# Reading an Interface: An 82-Residue Minibinder on a Thioesterase Superfamily Protein

The target is a thioesterase superfamily protein from Pseudomonadota; the sequence may be one domain of it. The binder is a minibinder of 82 residues.

Target sequence: MNTSLSSRLAGYETWNGHDPFEDHAGPFFFRRHEDGSITCAFEATPTHCNGGGFLHGGMLMTFADYSLFAIGKDVLDGPCVTVSLTGEFTAAAGAGEFVESRGEVVRNTGSMVFLRGQVFTGHGADERILLNFSGIVKRVKKRPLEK

Starting binder sequence: GTITLKDKNGKEVEVDAEKAEKLTERLKATFEQNIKLIKDESSKEAYKNSMAHYFYAKAKNIFGSEEKADAALQLFIKAINQ

Folding the sequences together gives this model.
Amino acid sequence: MNTSLSSRLAGYETWNGHDPFEDHAGPFFFRRHEDGSITCAFEATPTHCNGGGFLHGGMLMTFADYSLFAIGKDVLDGPCVTVSLTGEFTAAAGAGEFVESRGEVVRNTGSMVFLRGQVFTGHGADERILLNFSGIVKRVKKRPLEK
Amino acid sequence: GTITLKDKNGKEVEVDAEKAEKLTERLKATFEQNIKLIKDESSKEAYKNSMAHYFYAKAKNIFGSEEKADAALQLFIKAINQ
């Protein structure tokens, strides 16, 4: 079976690593476009929602954190950590939504990379912004517990 | 060693046995943990599709071959349906 890739995930990729949290909270995907920009995606299920049936704010922040690393992948060589992630929740969404992100590198310095973006669902006239986010990622030496 | 798997059309494909088993075991465990929390049938189908796509993308990275990734995916799909 060819995975039934007729879904909105066509053209999306994943990391080549072992990512237990992303395996659990996701799966998360990214896609590079012809202009070099990167978008990310996940499909919302009830496991992503709070008790009221809306996407949990922590889930959106988790996806935004993933998105910092995907959107910045061309400049984030080596080990990195998030040192700041800030956002404003601007609309609700729930299970069944195809959730995407977009963004850009705002500034790349010697040790830090500044990024901003949006989490959204829908397209064209039906698009809704769910989260405006910005973040700072720091390049670090390999952590002591890593080989 | 290698293992012989069949793609969706029954074509035999050789893949690294340890890599195929480890990827299947890891993602099957995650799938079984999360699928229990989904009550709605259409949401279950969406999650299965996402996990199948995710498996395939990981398998392509591991094996470097769409044919091998497809064969490994058939093994994974069988594992999560039983």
């Amino acid at each position: 079976m060819n995975t039934s890739l007729s879904s909105r995930l066509a053209g999306y990729e994943t990391w080549n690593g072992h990512d237990p949290f992303e395996d659990h909270a996701g799966p998360f995907f990214f896609r590079r476009h012809e202009d070099g920009s990167i978008t990310c995606a996940f499909e919302a299920t009830p496991t992503h929602c709070n008790g009221g049936g809306f996407l949990h704010g922590g889930m959106l922040m988790t996806f935004a954190d993933y998105s910092l690393f995907a959107i910045g992948k061309d400049v984030l060589d080596g080990p990195c950590v998030t040192v700041s992630l800030t956002g404003e929740f601007t609309a609700a969404a729930g299970a069944g939504e195809f959730v995407e992100s977009r963004g850009e590198v705002v500034r790349n310095t010697g040790s830090m990379v500044f990024l901003r973006g949006q989490v959204f669902t829908g397209h064209g006239a039906d698009e809704r912004i769910l989260l405006n986010f910005s973040g700072i990622v720091k390049r670090v030496k390999k952590r002591p517990l890593e080989k | 060693g290698t293992i012989t798997l069949k793609d969706k059309n029954g074509k035999e494909v050789e893949v690294d046995a340890e890599k195929a088993e480890k990827l299947t075991e890891r993602l099957k465990a995650t799938f079984e943990q999360n699928i229990k929390l989904i009550k709605d049938e259409s949401s279950k189908e969406a999650y299965k599709n996402s996990m199948a796509h995710y498996f395939y993308a990981k398998a392509k990275n591991i094996f470097g071959s769409e044919e091998k990734a497809d064969a490994a995916l058939q093994l994974f799909i069988k594992a999560i349906n039983q």

The structures and binding outcomes below all come from a computer model; none has been measured.

The site combines the target's N-terminal stretch, from Asn2 to His18, with Glu22 to Phe29 and a strand and turn from Glu43 to His48. It offers acidic side chains (Glu22, Asp23, Glu43), nonpolar patches (Leu5, Leu9, Pro27, Phe29, Pro46) and exposed backbone. In the starting model, binder helix 1 lies near target His18, Asp23, His24 and Thr47. Helix 2 supplies most of the contacts, including those of Tyr54 and Lys58, and helix 3 touches the target's first residue. Each trial changes the current baseline, the best design so far.

## 1. Trial 1: T30I

Q: Thr30 sits on binder helix 1. What happens when it becomes isoleucine?

A: T30I is predicted to be helpful, a plain gain, and it joins the baseline. Thr30 packs on target His24; Ile30 packs on both His24 and Asp23. The larger, less polar side chain probably covers more of this edge. Nearby, binder Ala57 also picks up packing on target Glu13.

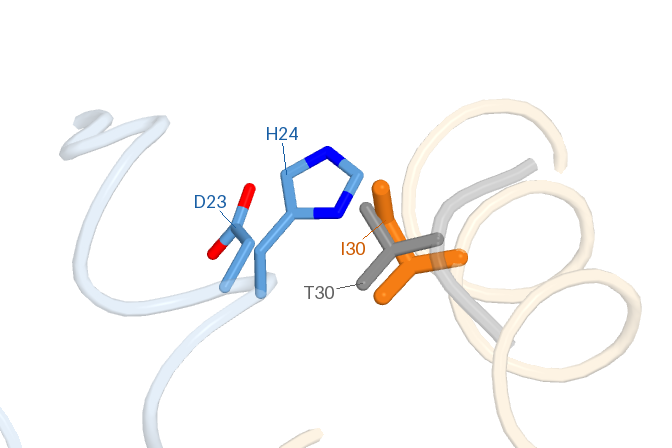
Close-up of T30I beside target Asp23 and His24, with the old side chain gray, the new one orange and the target blue. Throughout, dashed lines are the polar contacts of just the one model drawn; only those that persist from model to model count as bonds in the text.

## 2. Trial 2: Y47N, A57I and K58R

Q: Three helix 2 positions change together: Y47N, A57I and K58R. How does the set fare?

A: The set is strongly disfavored by the calculation, and the baseline stands. It has Tyr47 packing on target Thr45, Ala57 on Glu13 and Thr14, and Lys58 packing on Thr14 while hydrogen-bonding to the backbone of Trp15 and Gly17. With the replacements, the model finds no placement it trusts, so no new contacts can be read. Isoleucine's extra bulk at 57 may be part of the trouble, but the trial cannot separate the three.

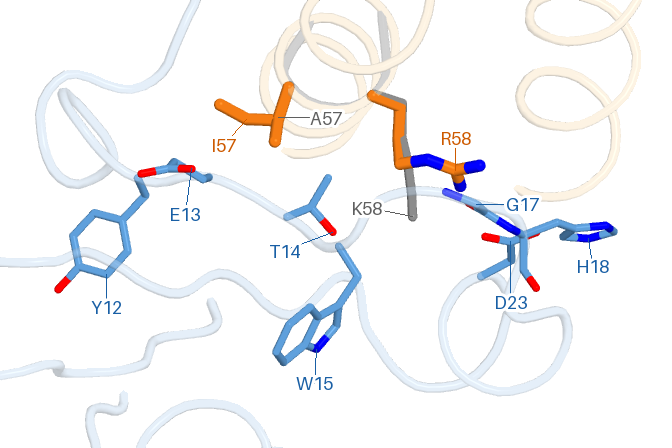
Close-up of K58R and A57I, laid onto the earlier pose, near target Glu13, Thr14, Trp15 and Gly17.

## 3. Trial 3: R26Y

Q: Arg26 is on helix 1. Can tyrosine stand in for it?

A: R26Y is predicted to be harmless, roughly level with the baseline, which keeps Arg26. Arginine packs on target His18 and forms a salt bridge with Asp23. Tyrosine still packs on His18, and it packs on and hydrogen-bonds to Asp23. That polar contact plausibly makes up for the lost charge pairing.

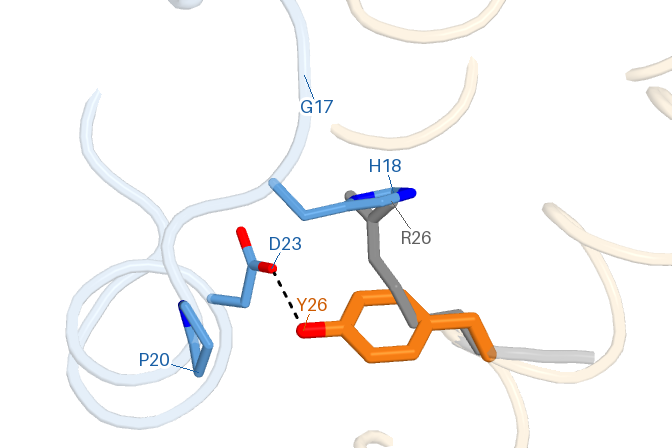
Close-up of R26Y near target His18 and Asp23.

## 4. Trial 4: L37I and A57P

Q: What follows from pairing L37I, on helix 1, with A57P, on helix 2?

A: Predicted affinity falls steeply, and neither replacement is kept. In the baseline, Leu37 packs on target Thr47 and Ala57 on Glu13 and Thr14; the changed design has no reliable pose to compare. Proline inside a helix commonly disrupts it, so A57P is a reasonable suspect, though L37I is not cleared.

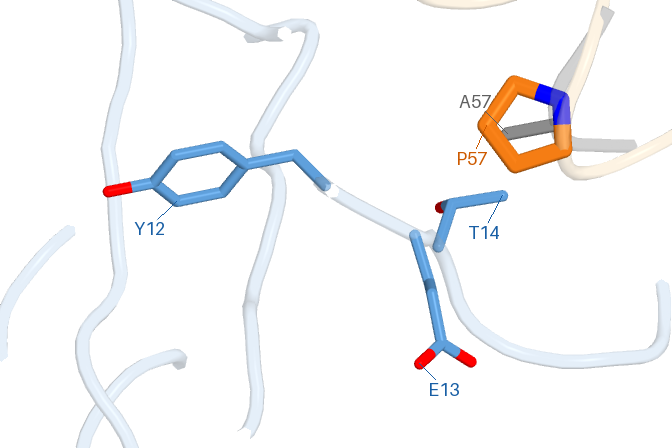
Close-up of A57P, laid onto the earlier pose, near target Glu13 and Thr14.

## 5. Trial 5: E45K and N49K

Q: Helix 2 receives two lysines, E45K and N49K. What does the model make of them?

A: The pair comes out far behind in the prediction, so the baseline is unchanged. Glu45 lies only lightly against target Met1, Asn2 and Thr3, and Asn49 against Thr3, Ser4 and Ser6. The model gives the lysine version no dependable position. Such light contacts do not explain so large a drop.

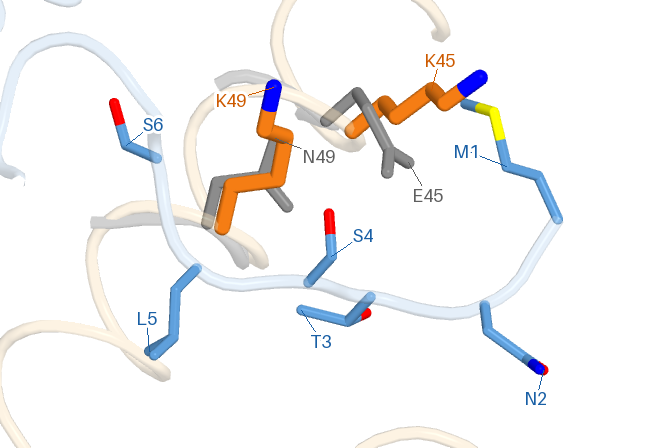
Close-up of N49K and E45K, laid onto the earlier pose, near target Asn2, Thr3, Ser4 and Ser6.

## 6. Trial 6: R26K, I30L and K58Y

Q: R26K and I30L alter helix 1 while K58Y alters helix 2. Does the combination hold up?

A: It is inferior by the score, by a wide margin, and the baseline remains. There, Arg26 pairs with target Asp23, Ile30 packs on Asp23 and His24, and Lys58 reaches the backbone of Trp15 and Gly17. The replacements leave no pose worth trusting. K58Y removes a positive charge and a long, flexible chain, which may matter, but blame cannot be divided.

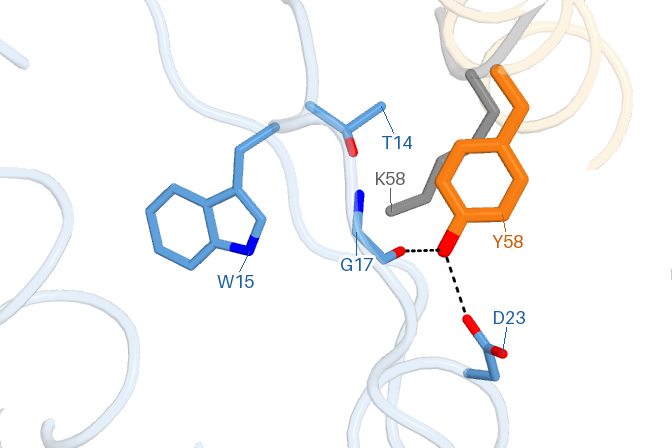
Close-up of K58Y near target Thr14, Trp15 and Gly17.

## 7. Trial 7: N61V

Q: Asn61 lies toward the end of helix 2. What does valine do there?

A: N61V is predicted to be harmful, a plain loss, and Asn61 stays. Asparagine packs on target Asn16 and hydrogen-bonds to the backbone of Thr14 and Trp15. Valine keeps only the packing. Because this replacement is tested alone, the result points to the lost polar contacts as the likely cause.

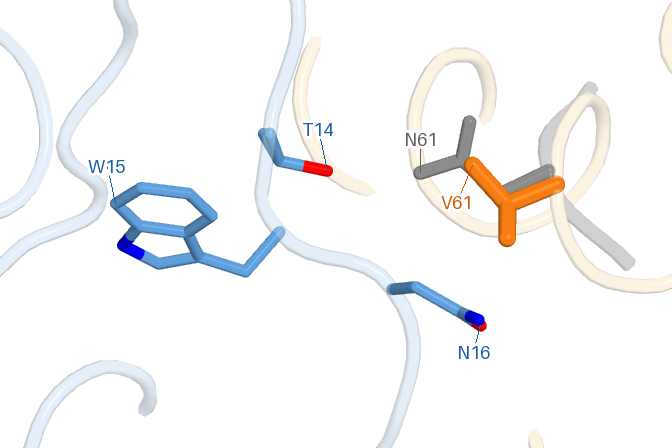
Close-up of N61V near target Thr14, Trp15 and Asn16.

## 8. Trial 8: A46T

Q: Ala46 is on helix 2. How does threonine do in its place?

A: A46T is heavily disfavored by the calculation, and alanine is retained. Ala46 has just a faint contact with target Glu43, while the threonine version has no confident placement. The contacts do not explain the size of this effect.

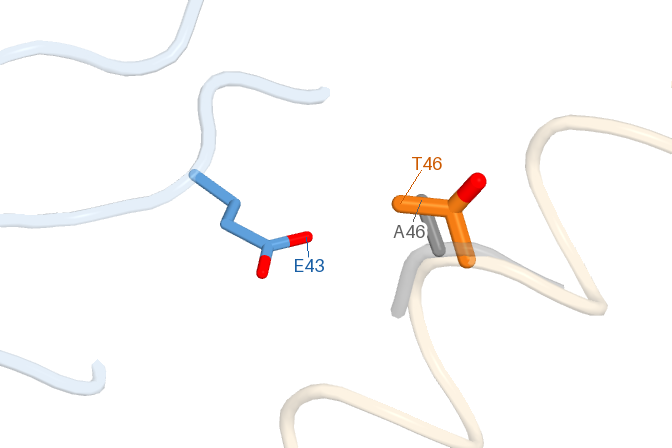
Close-up of A46T, laid onto the earlier pose, near target Glu43.

## 9. Trial 9: I30M and S43Q

Q: I30M changes helix 1 and S43Q changes helix 2. Where does that leave the design?

A: It comes out behind in the prediction, plainly though not drastically, and both replacements are dropped. Met30 keeps the packing on target Asp23 but loses His24. Gln43 packs on Pro46 just as Ser43 does, and Asn61 gains a hydrogen bond to Asn16. Methionine is also large and nonpolar, so those traits alone do not seem enough at position 30, although S43Q may contribute.

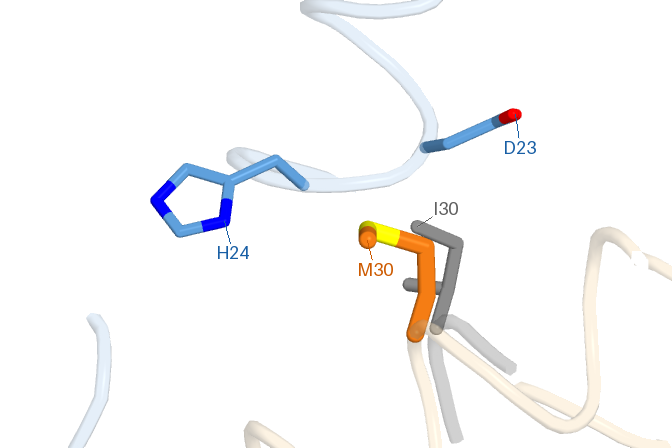
Close-up of I30M near target Asp23 and His24.

## 10. Trial 10: Q33E, S50A and A57S

Q: Q33E on helix 1 joins S50A and A57S on helix 2. What is the net effect?

A: The trio is predicted to be harmless, about even with the baseline, and is not carried forward. Residue 33 has only slight contact with target His24 either way. Ala50 gives up Ser50's hydrogen bond to Glu43 and its packing on Pro27, though it packs on Glu43. Ser57 keeps Ala57's packing and adds hydrogen bonds to the side chain and backbone of Thr14. These gains and losses may offset each other.

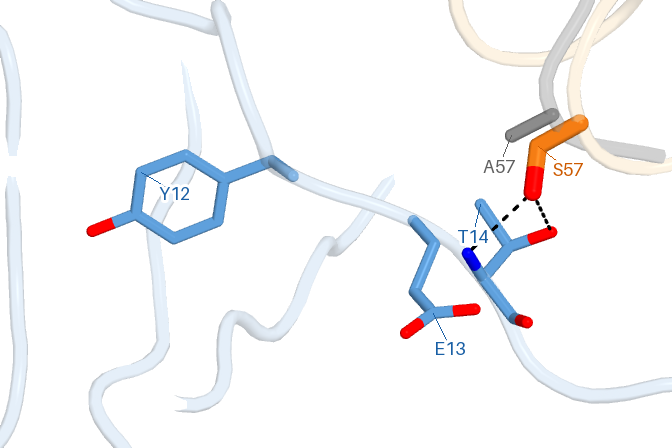
Close-up of A57S near target Glu13 and Thr14.

## 11. Trial 11: N49D, Y56M and A57F

Q: Three more helix 2 residues change at once: N49D, Y56M and A57F. With what result?

A: Predicted affinity falls sharply, and none of the three is adopted. The baseline has Asn49 near target Thr3, Ser4 and Ser6, Tyr56 packing on Leu5, and Ala57 packing on Glu13 and Thr14. No credible pose survives. Phenylalanine is much larger than alanine and may crowd position 57, but the other two changes could share the blame.

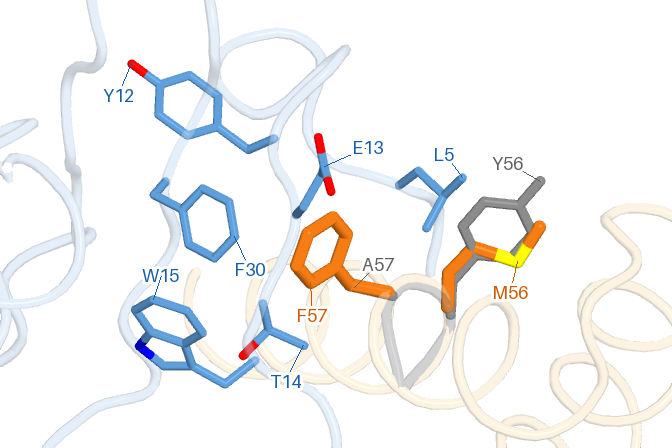
Close-up of A57F and Y56M, laid onto the earlier pose, near target Leu5, Glu13 and Thr14.

## 12. Trial 12: N34R, E45Q and N61H

Q: N34R falls on helix 1, E45Q and N61H on helix 2. How do they perform together?

A: Together they are superior by the score, a plain gain, and all three enter the baseline. Asn34 merely grazes target His24 and Thr47; Arg34 hydrogen-bonds to the backbone of His24 and Gly26 and to the side chains of Thr47 and His48. Gln45 now packs on Met1 and bonds to the backbone of Asn2. His61 keeps a bond to the Thr14 backbone, loses the one to Trp15, and packs on Trp15 and Asn16. Arginine's longer reach plausibly helps, but no single replacement earns the credit.

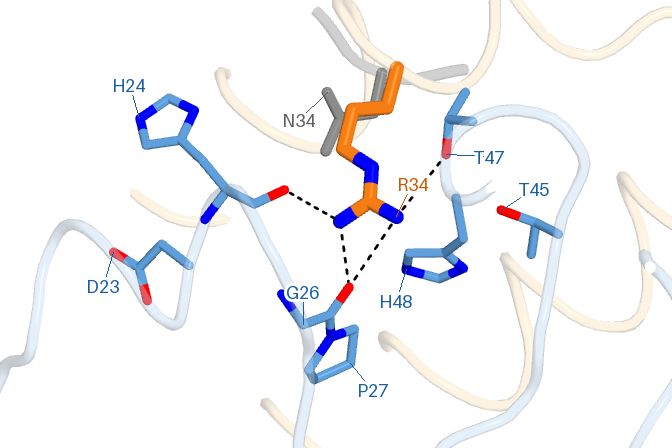
Close-up of N34R near target His24, Gly26, Thr47 and His48.

## 13. Trial 13: E41Y and Y54S

Q: Helix 2 takes E41Y near its start and Y54S near its middle. What then?

A: The pair is predicted to be very harmful, and the baseline stands. Tyr41 finds no lasting contact with the target. Tyr54 packs on target Thr14, Glu22, Asp23, Pro27 and Phe29 and hydrogen-bonds to Asp23; Ser54 keeps only Pro27 and Phe29. Lys58 gains a salt bridge with Asp23, without rescuing the design. Losing the large aromatic ring is a likely factor, though E41Y is not ruled out.

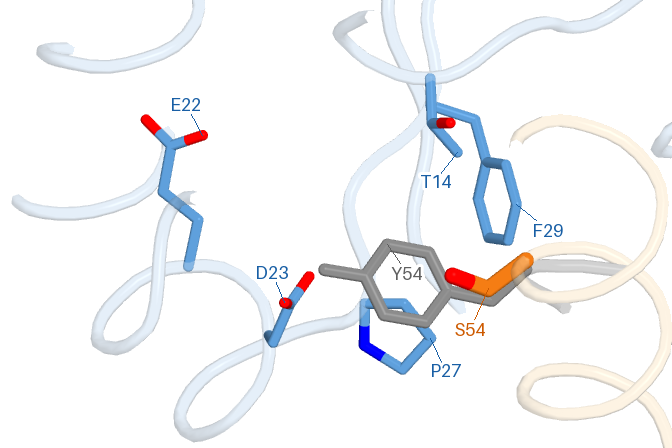
Close-up of Y54S near target Thr14, Glu22, Asp23, Pro27 and Phe29.

## 14. Trial 14: M51F and K58L

Q: Helix 2 is altered again, by M51F and K58L. Is anything gained?

A: No: the design is disfavored by the calculation, a plain loss, and Met51 and Lys58 stay. Phe51 packs on target Pro27 as methionine does. Leu58 still packs on Thr14 but has no hydrogen bonds to the backbone of Trp15 and Gly17. Leucine cannot make such polar contacts, which probably costs affinity in the model, with some doubt because M51F came along.

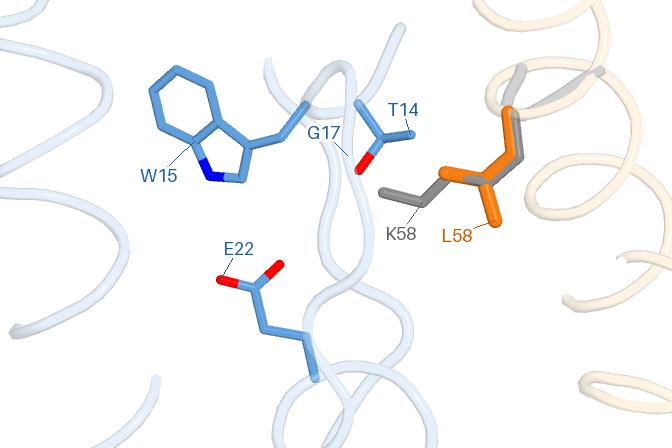
Close-up of K58L near target Thr14, Trp15 and Gly17.

## 15. Trial 15: I38L, D40R and L73K

Q: I38L and D40R sit in the loop after helix 1, L73K on helix 3. How does this mix fare?

A: It comes out far behind in the prediction, and the baseline is untouched. Ile38 packs on target Pro46, Asp40 barely meets the same residue, and Leu73 packs on Leu5. The new version has no trustworthy pose. Placing a charge at nonpolar Leu5 may hurt, but L73K is not isolated.

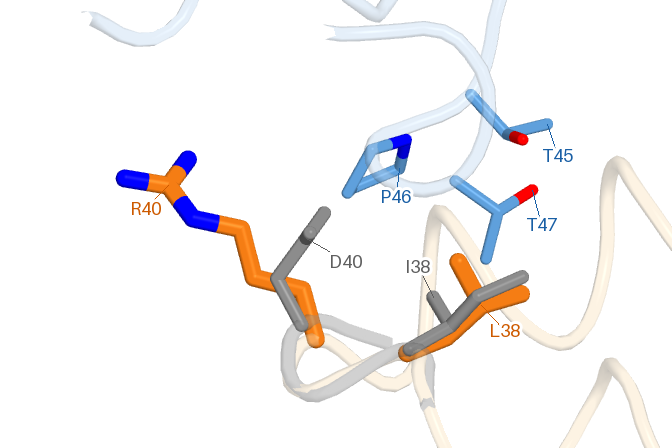
Close-up of I38L and D40R, laid onto the earlier pose, near target Pro46 and Thr47.

## 16. Trial 16: R26F, N49D and L73Y

Q: One replacement lands on each helix: R26F, N49D and L73Y. What does the model report?

A: Predicted affinity falls by a large amount, and all three are discarded. Phe26 packs on target His18 and Asp23 but has neither arginine's salt bridge to Asp23 nor its hydrogen bond to His18. Asp49 loses Asn49's bond to the Ser4 backbone, while Tyr73 still packs on Leu5. The missing polar contacts at 26 and 49 are the likelier causes, in unknown proportion.

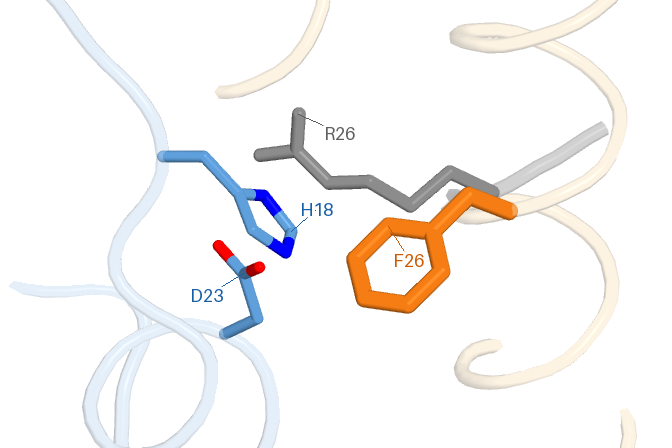
Close-up of R26F near target His18 and Asp23.

## 17. Trial 17: L27R and N49S

Q: What comes of L27R on helix 1 combined with N49S on helix 2?

A: The combination is inferior by the score, and greatly so; the baseline holds. Arg27 gains a salt bridge with target Asp23. Ser49 keeps the hydrogen bond to the Ser4 backbone but loses packing on Ser4 and Ser6, as expected of a smaller side chain. Gln45 also loses its bond to the Asn2 backbone, and His53 its packing on Leu5. An added salt bridge evidently does not guarantee a better prediction.

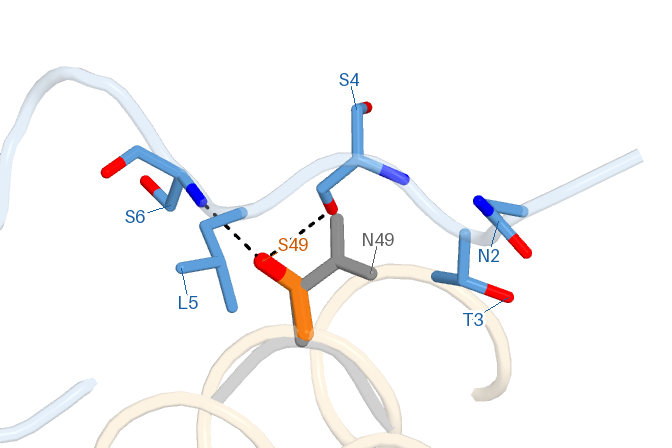
Close-up of N49S near target Ser4 and Ser6.

## 18. Trial 18: L37Y and A46I

Q: L37Y changes helix 1 and A46I changes helix 2. Where do they take the design?

A: They come out ahead in the prediction, a plain gain, and both are kept. Tyr37 touches target Pro46 and Thr47 only lightly, whereas Leu37 packs on Thr47. Ile46 packs on Glu43, which Ala46 hardly meets. Ile38 also packs on Thr47, and Ser50 hydrogen-bonds to Glu43. The broader contact around Glu43 may help, but the two replacements are not separated.

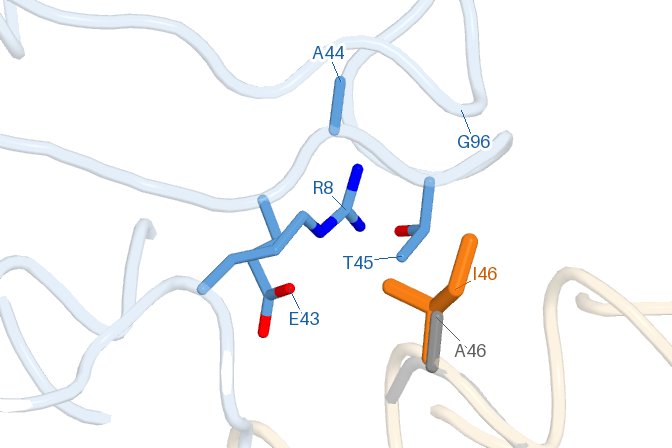
Close-up of A46I near target Glu43.

## The final design

The last baseline is the best overall, with a large predicted gain over the start. It carries T30I, N34R, L37Y, E45Q, A46I and N61H.

Final binder sequence: GTITLKDKNGKEVEVDAEKAEKLTERLKAIFEQRIKYIKDESSKQIYKNSMAHYFYAKAKHIFGSEEKADAALQLFIKAINQ

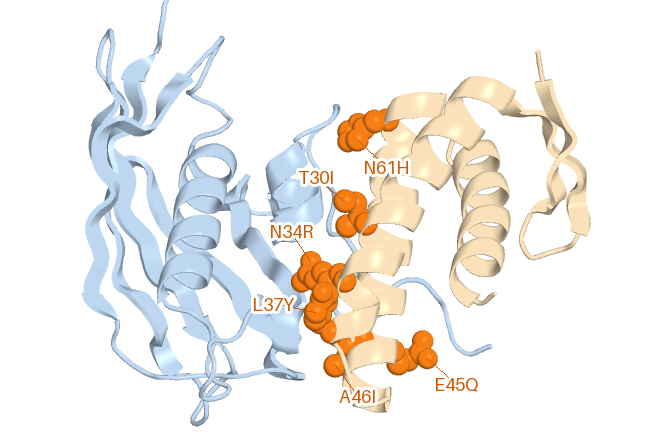
The whole final complex, target pale blue and binder pale orange, with the side chains that differ from the start as orange spheres.

## What this target wants from a binder

At target Asp23 and His18, the predictions favor a polar side chain at binder position 26: arginine, or tyrosine at about equal standing. Position 30 favors isoleucine; methionine and leucine both appear in losing sets. Arg34 belongs to a favored set and reaches His24, Gly26, Thr47 and His48.

On helix 2, the predictions favor keeping Tyr54, whose aromatic ring spans Thr14 to Phe29, and Lys58, which reaches the backbone of Trp15 and Gly17. Arginine, tyrosine and leucine at 58 all sit in losing sets. Position 57 appears to want a small residue: alanine, or serine within a neutral set. Position 61 favors a side chain able to hydrogen-bond, asparagine or histidine, over valine, the clearest of these lessons because N61V was tested alone.

Near the target's N-terminus, Asn49 is the safest choice, since lysine, aspartate and serine all accompany large losses. Gln45 appears in a winning set, Lys45 in a losing one. Leu73 is best left nonpolar against Leu5, though its changes were never isolated. Position 46 resists a simple rule: threonine alone is harmful, yet isoleucine belongs to a winning pair.

What to avoid, then, is bulk or proline at 57, loss of polar reach at 58 and 61, and the assumption that one new salt bridge will repay contacts lost elsewhere.